Interviewer: The target is a bacterial AMP-binding enzyme, and the binder is a nanobody.

The target sequence is PEGRLIVEGRSKDVINRGGEKIPVEEIENLLLGHPLIRDVALVALADELLGERSCACVLAHGEQVDLASINAWLRERGLAAYKLPDRLQVLREFPLTRLGKVNRKALAEQVLAL

The starting nanobody is QVQLVESGGSLVQPGGSLRLSCAASGRTSSIILIGWFRQAPGKEREFVAAINWEGDRTNYADSAKGRFTLSRDNTKNTVYLQMNSLKPDDTAVYYCAARGPRKGYEYYYGYDYWGQGTQVTVSS

Modelled complex:
């Protein structure tokens, strides 16, 4: 209980989108307030031009969620335009580590293979 | 850190109405979303509806659309689920749940805090 978990969220706190620092936790927390979203992980995808681009991977409560609606939600809540996710991927479940945490590397690989 | 107490569950006739309440206390400034779930005997807990803490956005399961309405009373830190046109299939224990911001140490999915539940029975 006392800090044995090394800071999983801190291992990828920022996506470096062509030099722009995209704050992962801030964006995830804004999305977690959306009633359609059951869970979210914002991951970095390798990108030829920018080095990295961001993808919001979401589990939803049955209703369809699209990128435009998620970005409108984020803009309503004050997120600067350059921080908006580049892509959205709706999933049924996230790959997990043995500790039960989201395996962000596996998730990014899974999204890129689509 | 957040306590949730449901109330308003009762026995009603088919076609009747009930209003459930979820009163939040403790560190309510950390709440970002409130959801309602239900669980009938022998069934899995299922999503019913959710409302953001600001009270201006809602989402309803298909089984609830058109019959149930969520609202929030900011002065009392209370969320209401108005249930109309009740059917025997709505019989279940109804749970209120709250989501706070994700902390950087641990992964949380779903909802962080849960109430004890309130029984709704719709007699056939």
């Amino acid at each position: 209980p006392e800090g044995r978990l090394i800071v999983e969220g801190r291992s990828k706190d920022v996506i470096n989108r062509g030099g722009e620092k995209i704050p992962v936790e801030e964006i995830e927390n804004l999305l977690l307030g959306h009633p359609l979203i059951r869970d979210v992980a914002l991951v970095a995808l390798a990108d030829e031009l920018l080095g990295e681009r961001s993808c919001a991977c979401v589990l939803a409560h049955g209703e369809q969620v699209d990128l435009a609606s998620i970005n409108a939600w984020l803009r309503e809540r004050g997120l600067a335009a350059y921080k908006l996710p580049d892509r959205l991927q709706v999933l049924r479940e996230f790959p997990l580590t043995r500790l039960g945490k989201v395996n962000r590397k596996a998730l990014a690989e899974q999204v890129l293979a689509l | 850190q957040v306590q949730l107490v449901e109330s308003g569950g009762s026995l009603v006739q088919p076609g009747g109405s009930l209003r459930l309440s979820c009163a939040a206390s403790g560190r309510t400034s950390s709440i970002i979303l409130i959801g309602w779930f239900r669980q009938a005997p022998g069934k899995e807990r299922e999503f019913v509806a959710a409302i953001n803490w600001e009270g201006d956005r809602t989402n309803y399961a298909d089984s609830a659309k058109g019959r149930f309405t969520l609202s929030r009373d900011n002065t009392k830190n209370t969320v209401y689920l108005q249930m109309n046109s009740l059917k025997p299939d709505d019989t279940a224990v109804y749970y209120c749940a709250a989501r706070g911001p994700r902390k950087g140490y641990e992964y949380y999915y779903g909802y962080d805090y849960w109430g004890q539940g309130t029984q709704v029975t719709v007699s056939s």

Where is the site?

Designer: It spans helices, loops and a short strand, mixing hydrophobic and charged residues. The structures are computed, and every verdict on binding is a prediction from them, not a measurement. Numbering runs sequentially along each chain, without an antibody scheme.

Interviewer: The first trial is A50I+P101N+Y111M. What happens?

Designer: It is predicted to weaken binding greatly. Ala50 in CDR2 rests on target Pro35, while Pro101 and Tyr111 in CDR3 only graze the target. The variant has no reliable placement, so blame cannot be assigned. The starting design stays.

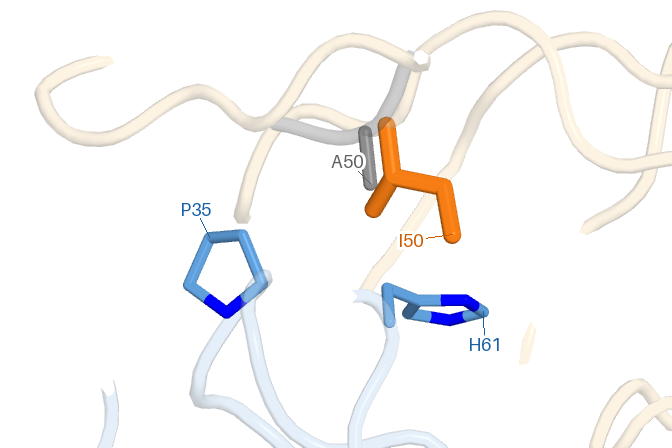
A50I near target Pro35 and His61, with the old side chain gray, the new one orange and target residues blue. In every panel, a dashed line is a polar contact in that particular model; the text follows the consensus of the predictions, so the two can differ.

Interviewer: What about R99K+P101L+Y107H?

Designer: It outperforms the start in silico and becomes the best design so far. In CDR3, Lys99 keeps arginine's hydrogen bonds to the backbone of target Leu32, Ile37 and Arg38, and Leu101 settles against target Asn29. Where Tyr107 made little contact, His107 pairs backbones with target Val102 and hydrogen-bonds to target Arg104. Any of these mutations could contribute.

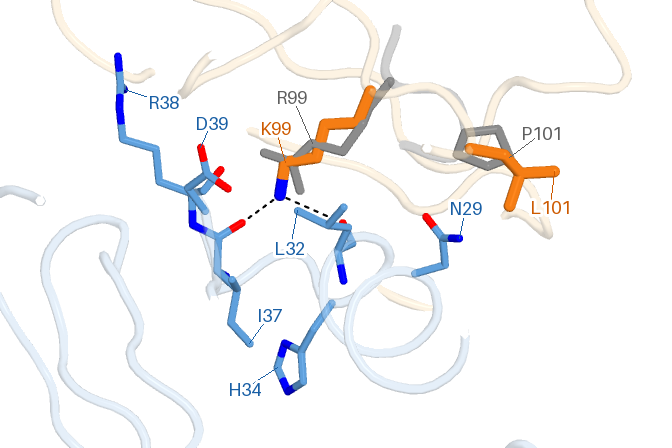
R99K and P101L with target Asn29, Leu32, Ile37 and Arg38.

Interviewer: And N59A, in CDR2?

Designer: Predicted binding is about unchanged, so Asn59 stays. Alanine loses the hydrogen bond to the backbone of target Pro35 but still touches Pro35 and Leu36, suggesting that bond is dispensable.

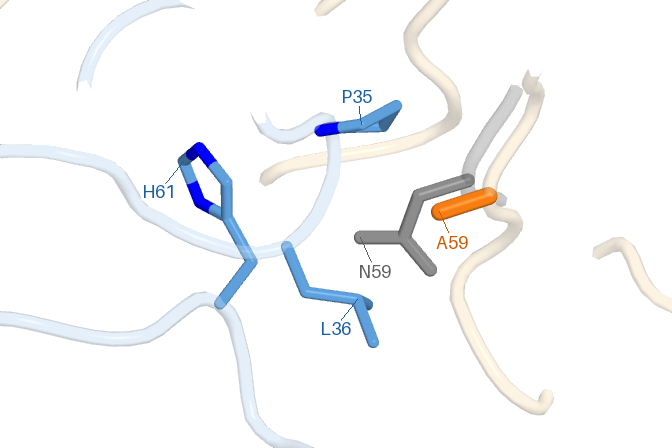
N59A with target Pro35, Leu36 and His61.

Interviewer: How does R57M+R102S+G110Q fare?

Designer: It is expected to hurt badly and is dropped. Arg57 in CDR2 and Arg102 in CDR3 form salt bridges with target Glu76 and Asp39, respectively, and the Gly110 backbone also bonds to that aspartate. Losing the charges may matter, but there is no dependable complex to inspect.

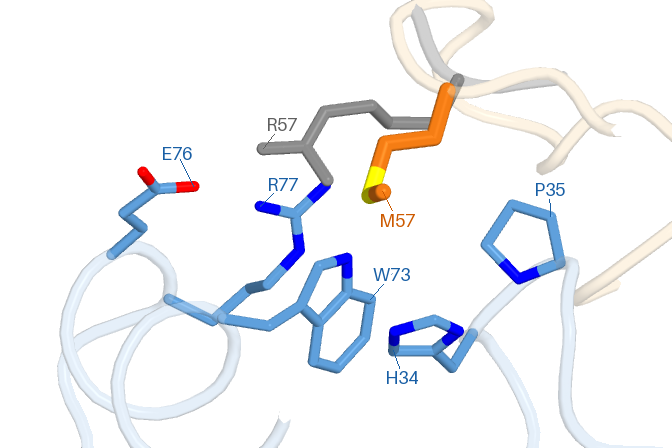
R57M with target Pro35, Trp73, Glu76 and Arg77.

Interviewer: What does I32V+Y105L do?

Designer: It is predicted to strengthen binding and is carried forward. Val32 in CDR1 keeps contact with target Leu32 and adds Gly33. Leu105 in CDR3 retains tyrosine's contacts with target Arg104 and also reaches Lys12, Asp13 and Val24, perhaps because a branched side chain fits better there. Binder Arg102 gains bonds to target Glu28 and Val40 too. Neither mutation is tested alone.

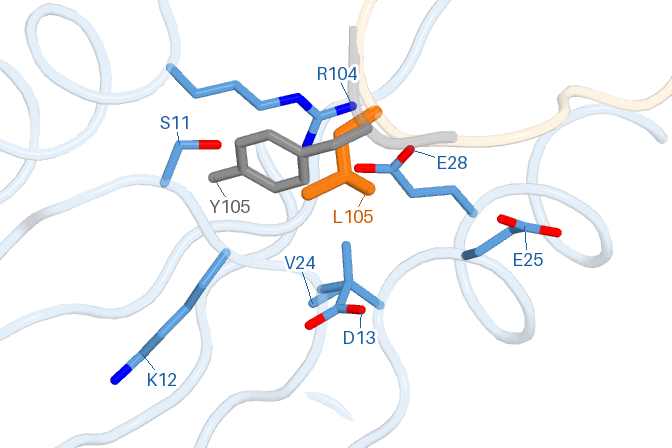
Y105L with target Lys12, Asp13, Val24 and Arg104.

Interviewer: What about L33I, in CDR1?

Designer: It is computed to be unfavorable, so leucine stays. Leu33 lies along target Gly33, His34 and Pro35, whereas isoleucine misses His34. Branching nearer the backbone may suit this surface less well.

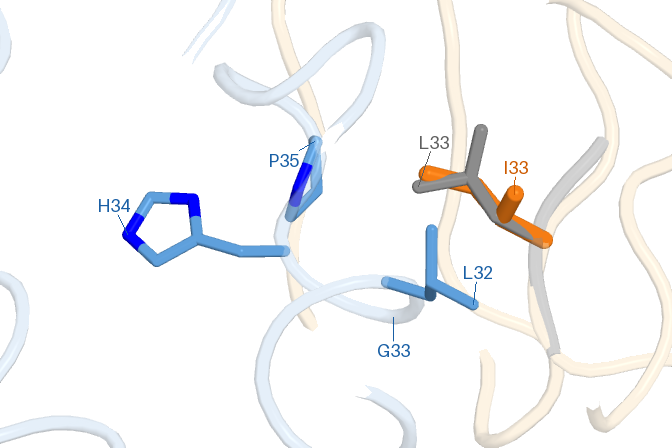
L33I with target Gly33, His34 and Pro35.

Interviewer: And R57P+T58L+R102N?

Designer: It underperforms severely in silico, with no credible bound arrangement. It removes the arginines that pair with target Glu76, Glu28 and Asp39, and proline may distort CDR2. Thr58 only brushes target Pro35. The causes cannot be separated, and nothing is kept.

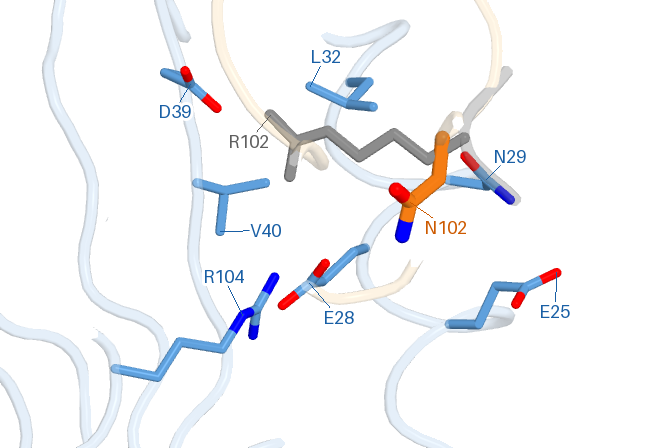
R102N laid onto the earlier design's pose, with target Glu28, Asp39 and Val40.

Interviewer: How about Y108R, in CDR3?

Designer: It is computed to be roughly neutral, and Tyr108 remains. The ring lies against target Gly100 and Lys101, while arginine instead hydrogen-bonds to the backbone of target Leu99. Binder Arg102 also loses its bonds to target Glu28 and Val40, so gains and losses may cancel.

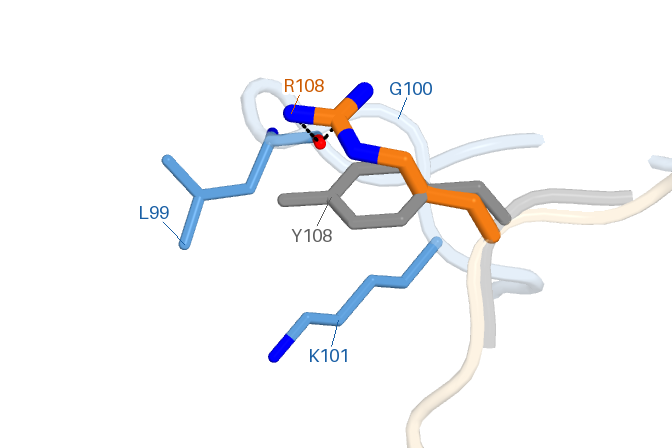
Y108R with target Leu99, Gly100 and Lys101.

Interviewer: What comes of V32N+D56P+R57K?

Designer: This is expected to be a far weaker binder and is set aside. It makes the contact with target Leu32 polar, removes Asp56's salt bridge to target Arg77, and shortens the side chain lying on target Trp73. Any could matter, since the variant's position is unresolved.

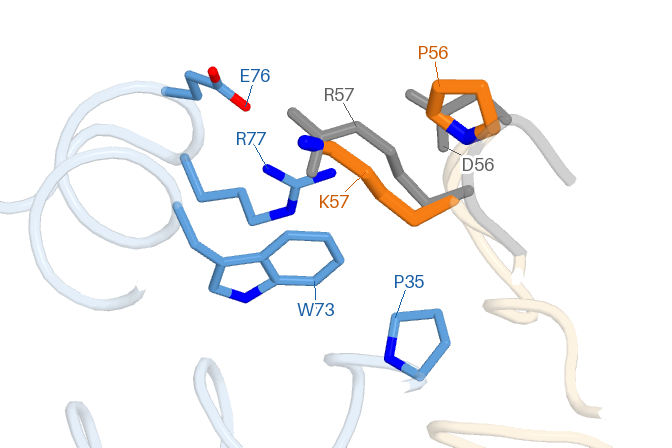
R57K and D56P laid onto the earlier design's pose, with target Trp73, Glu76 and Arg77.

Interviewer: And L33V+R102L?

Designer: It is predicted to weaken binding sharply and is discarded. Val33 touches only target Gly33. Arg102 bridges target Glu28 and Asp39 and bonds to the Val40 backbone, while uncharged leucine merely skims target Glu25. Binder Gly104 and Leu105 lose contacts too, suggesting the disturbance spreads along CDR3.

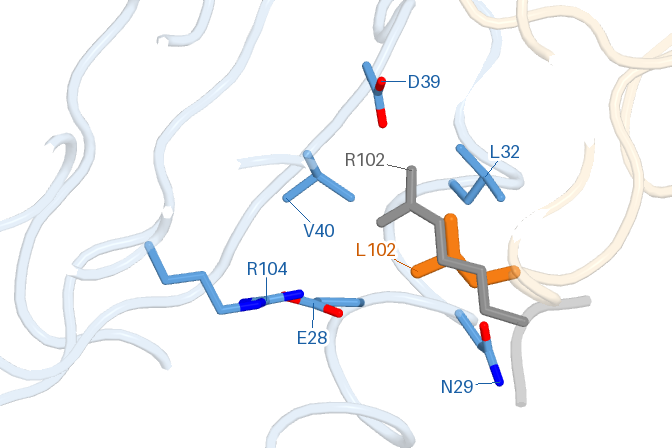
R102L with target Glu28, Leu32, Asp39 and Val40.

Interviewer: What does R102K do?

Designer: It is expected to hurt, so arginine stays. Lysine keeps the contacts with target Asn29 and Leu32 but loses the salt bridges and the bond to target Val40. Charge alone seems insufficient, probably because arginine's broad guanidinium group can engage several partners at once.

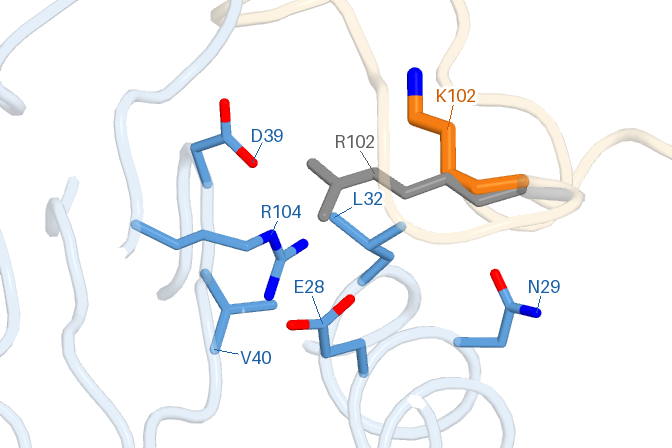
R102K with target Glu28, Asn29, Leu32 and Asp39.

Interviewer: How does N52R fare?

Designer: It is computed to be highly unfavorable and is dropped. Asn52 in CDR2 sits against target Trp73. Arginine might crowd that spot or repel target Arg77, though no trustworthy structure confirms either idea.

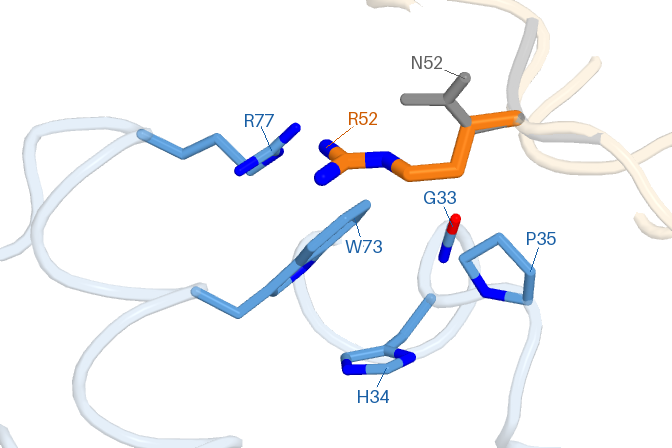
N52R laid onto the earlier design's pose, with target Pro35, Trp73 and Arg77.

Interviewer: What about L33Y+K103Y?

Designer: It underperforms by a wide margin in silico and is not kept. Leu33 fits against target Gly33 through Pro35, while Lys103 in CDR3 hardly reaches target Glu25. That makes position 33 the likelier cause, but the variant cannot be placed reliably.

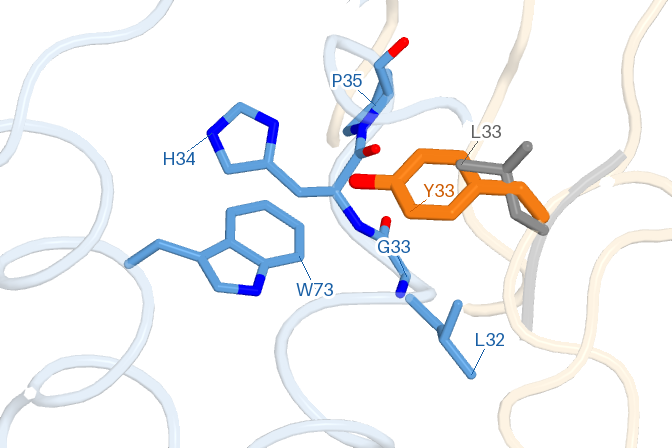
L33Y laid onto the earlier design's pose, with target Gly33, His34 and Pro35.

Interviewer: And N59D?

Designer: It is predicted to weaken binding, so Asn59 remains. Aspartate touches target Leu36 but loses both the hydrogen bond and the packing with Pro35. Since alanine does without that bond, the lost packing or the new negative charge is the more plausible cost.

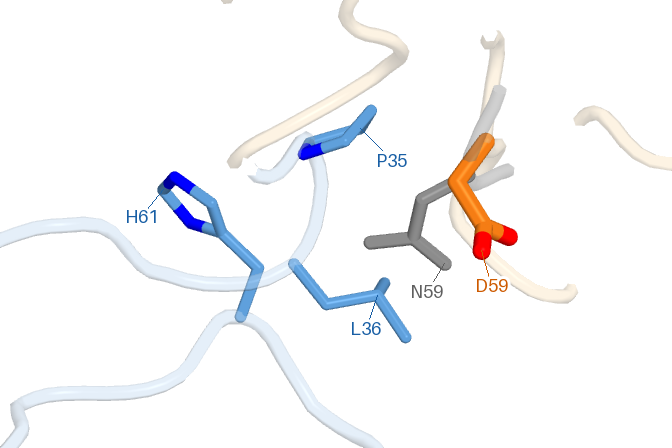
N59D with target Pro35, Leu36 and His61.

Interviewer: What happens with R102G?

Designer: It is expected to be a much weaker binder and is rejected. Glycine holds no lasting contact where arginine spans the target's acidic residues. Binder Gly104 also lets go of target Glu25, and Leu105 of target Lys12 and Asp13, so Arg102 probably helps position the loop.

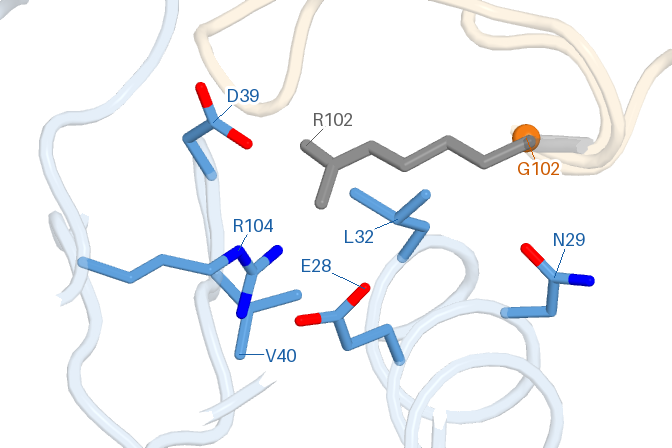
R102G with target Glu28, Asp39 and Val40.

Interviewer: How about L33Y alone?

Designer: It is expected to hurt greatly even without K103Y, and leucine stays. No convincing complex emerges, but the ring may be too bulky for leucine's place against target Gly33, His34 and Pro35.

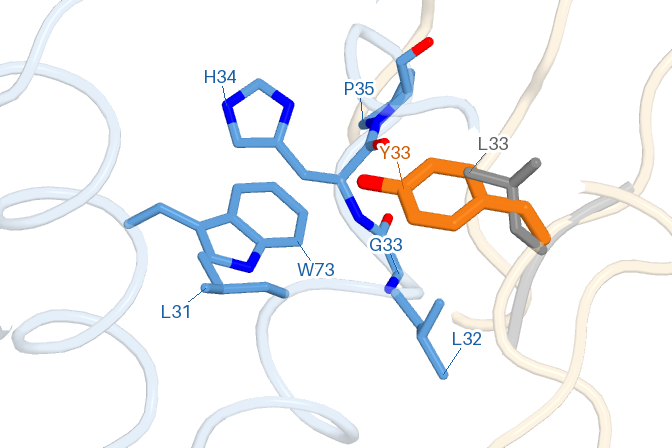
L33Y laid onto the earlier design's pose, with target Gly33, His34, Pro35 and Trp73.

Interviewer: And Y109P, in CDR3?

Designer: It is expected to help and becomes the best design so far. Proline keeps tyrosine's contacts with target Leu96 and Val102 but gives up Asp39, Leu59 and Phe94, while binder Leu105 gains target Glu25. The contacts alone do not explain the gain; proline may stiffen the loop in a suitable shape.

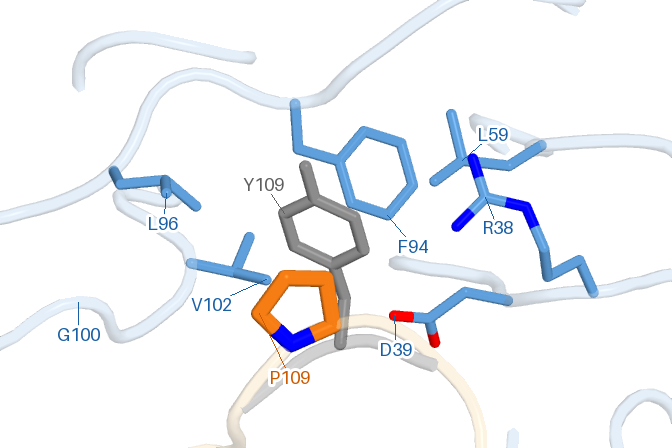
Y109P with target Asp39, Leu59, Phe94, Leu96 and Val102.

Interviewer: Which design is best overall?

Designer: The one carrying I32V+R99K+P101L+Y105L+Y107H+Y109P. It far outperforms the start in silico, and its interface is predicted with confidence.

Its sequence is QVQLVESGGSLVQPGGSLRLSCAASGRTSSIVLIGWFRQAPGKEREFVAAINWEGDRTNYADSAKGRFTLSRDNTKNTVYLQMNSLKPDDTAVYYCAAKGLRKGLEHYPGYDYWGQGTQVTVSS

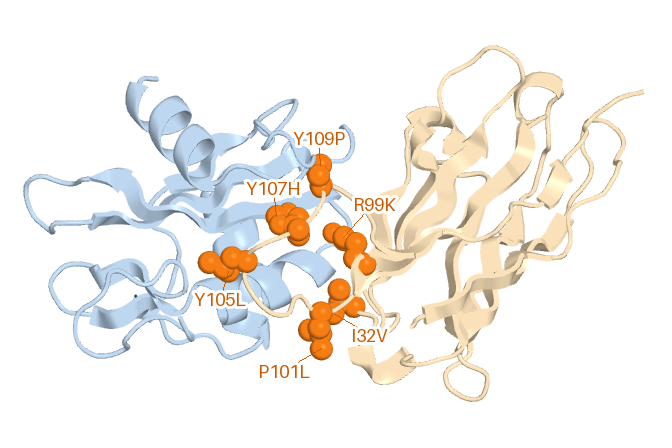
The whole final complex, with the target pale blue, the binder pale orange and side chains that differ from the start as orange spheres.

Interviewer: What does this target want from a binder?

Designer: The predictions favor arginine at binder position 102, reaching target Glu28 and Asp39, and leucine at 33, against target Gly33 and Pro35. They also favor proline at 109, beside target Leu96 and Val102. Single mutations support each choice.

Binder Val32, Lys99, Leu101, Leu105 and His107 are supported only in groups, supplying aliphatic packing and hydrogen bonds to the target's backbone. Arg57 lies on target Trp73 and pairs with Glu76, so it looks worth keeping, though it is never changed alone. Position 59 tolerates alanine, and 108 tolerates arginine.

The predictions disfavor replacing binder Arg102, even with lysine, and placing isoleucine or tyrosine at 33, arginine at 52 or aspartate at 59.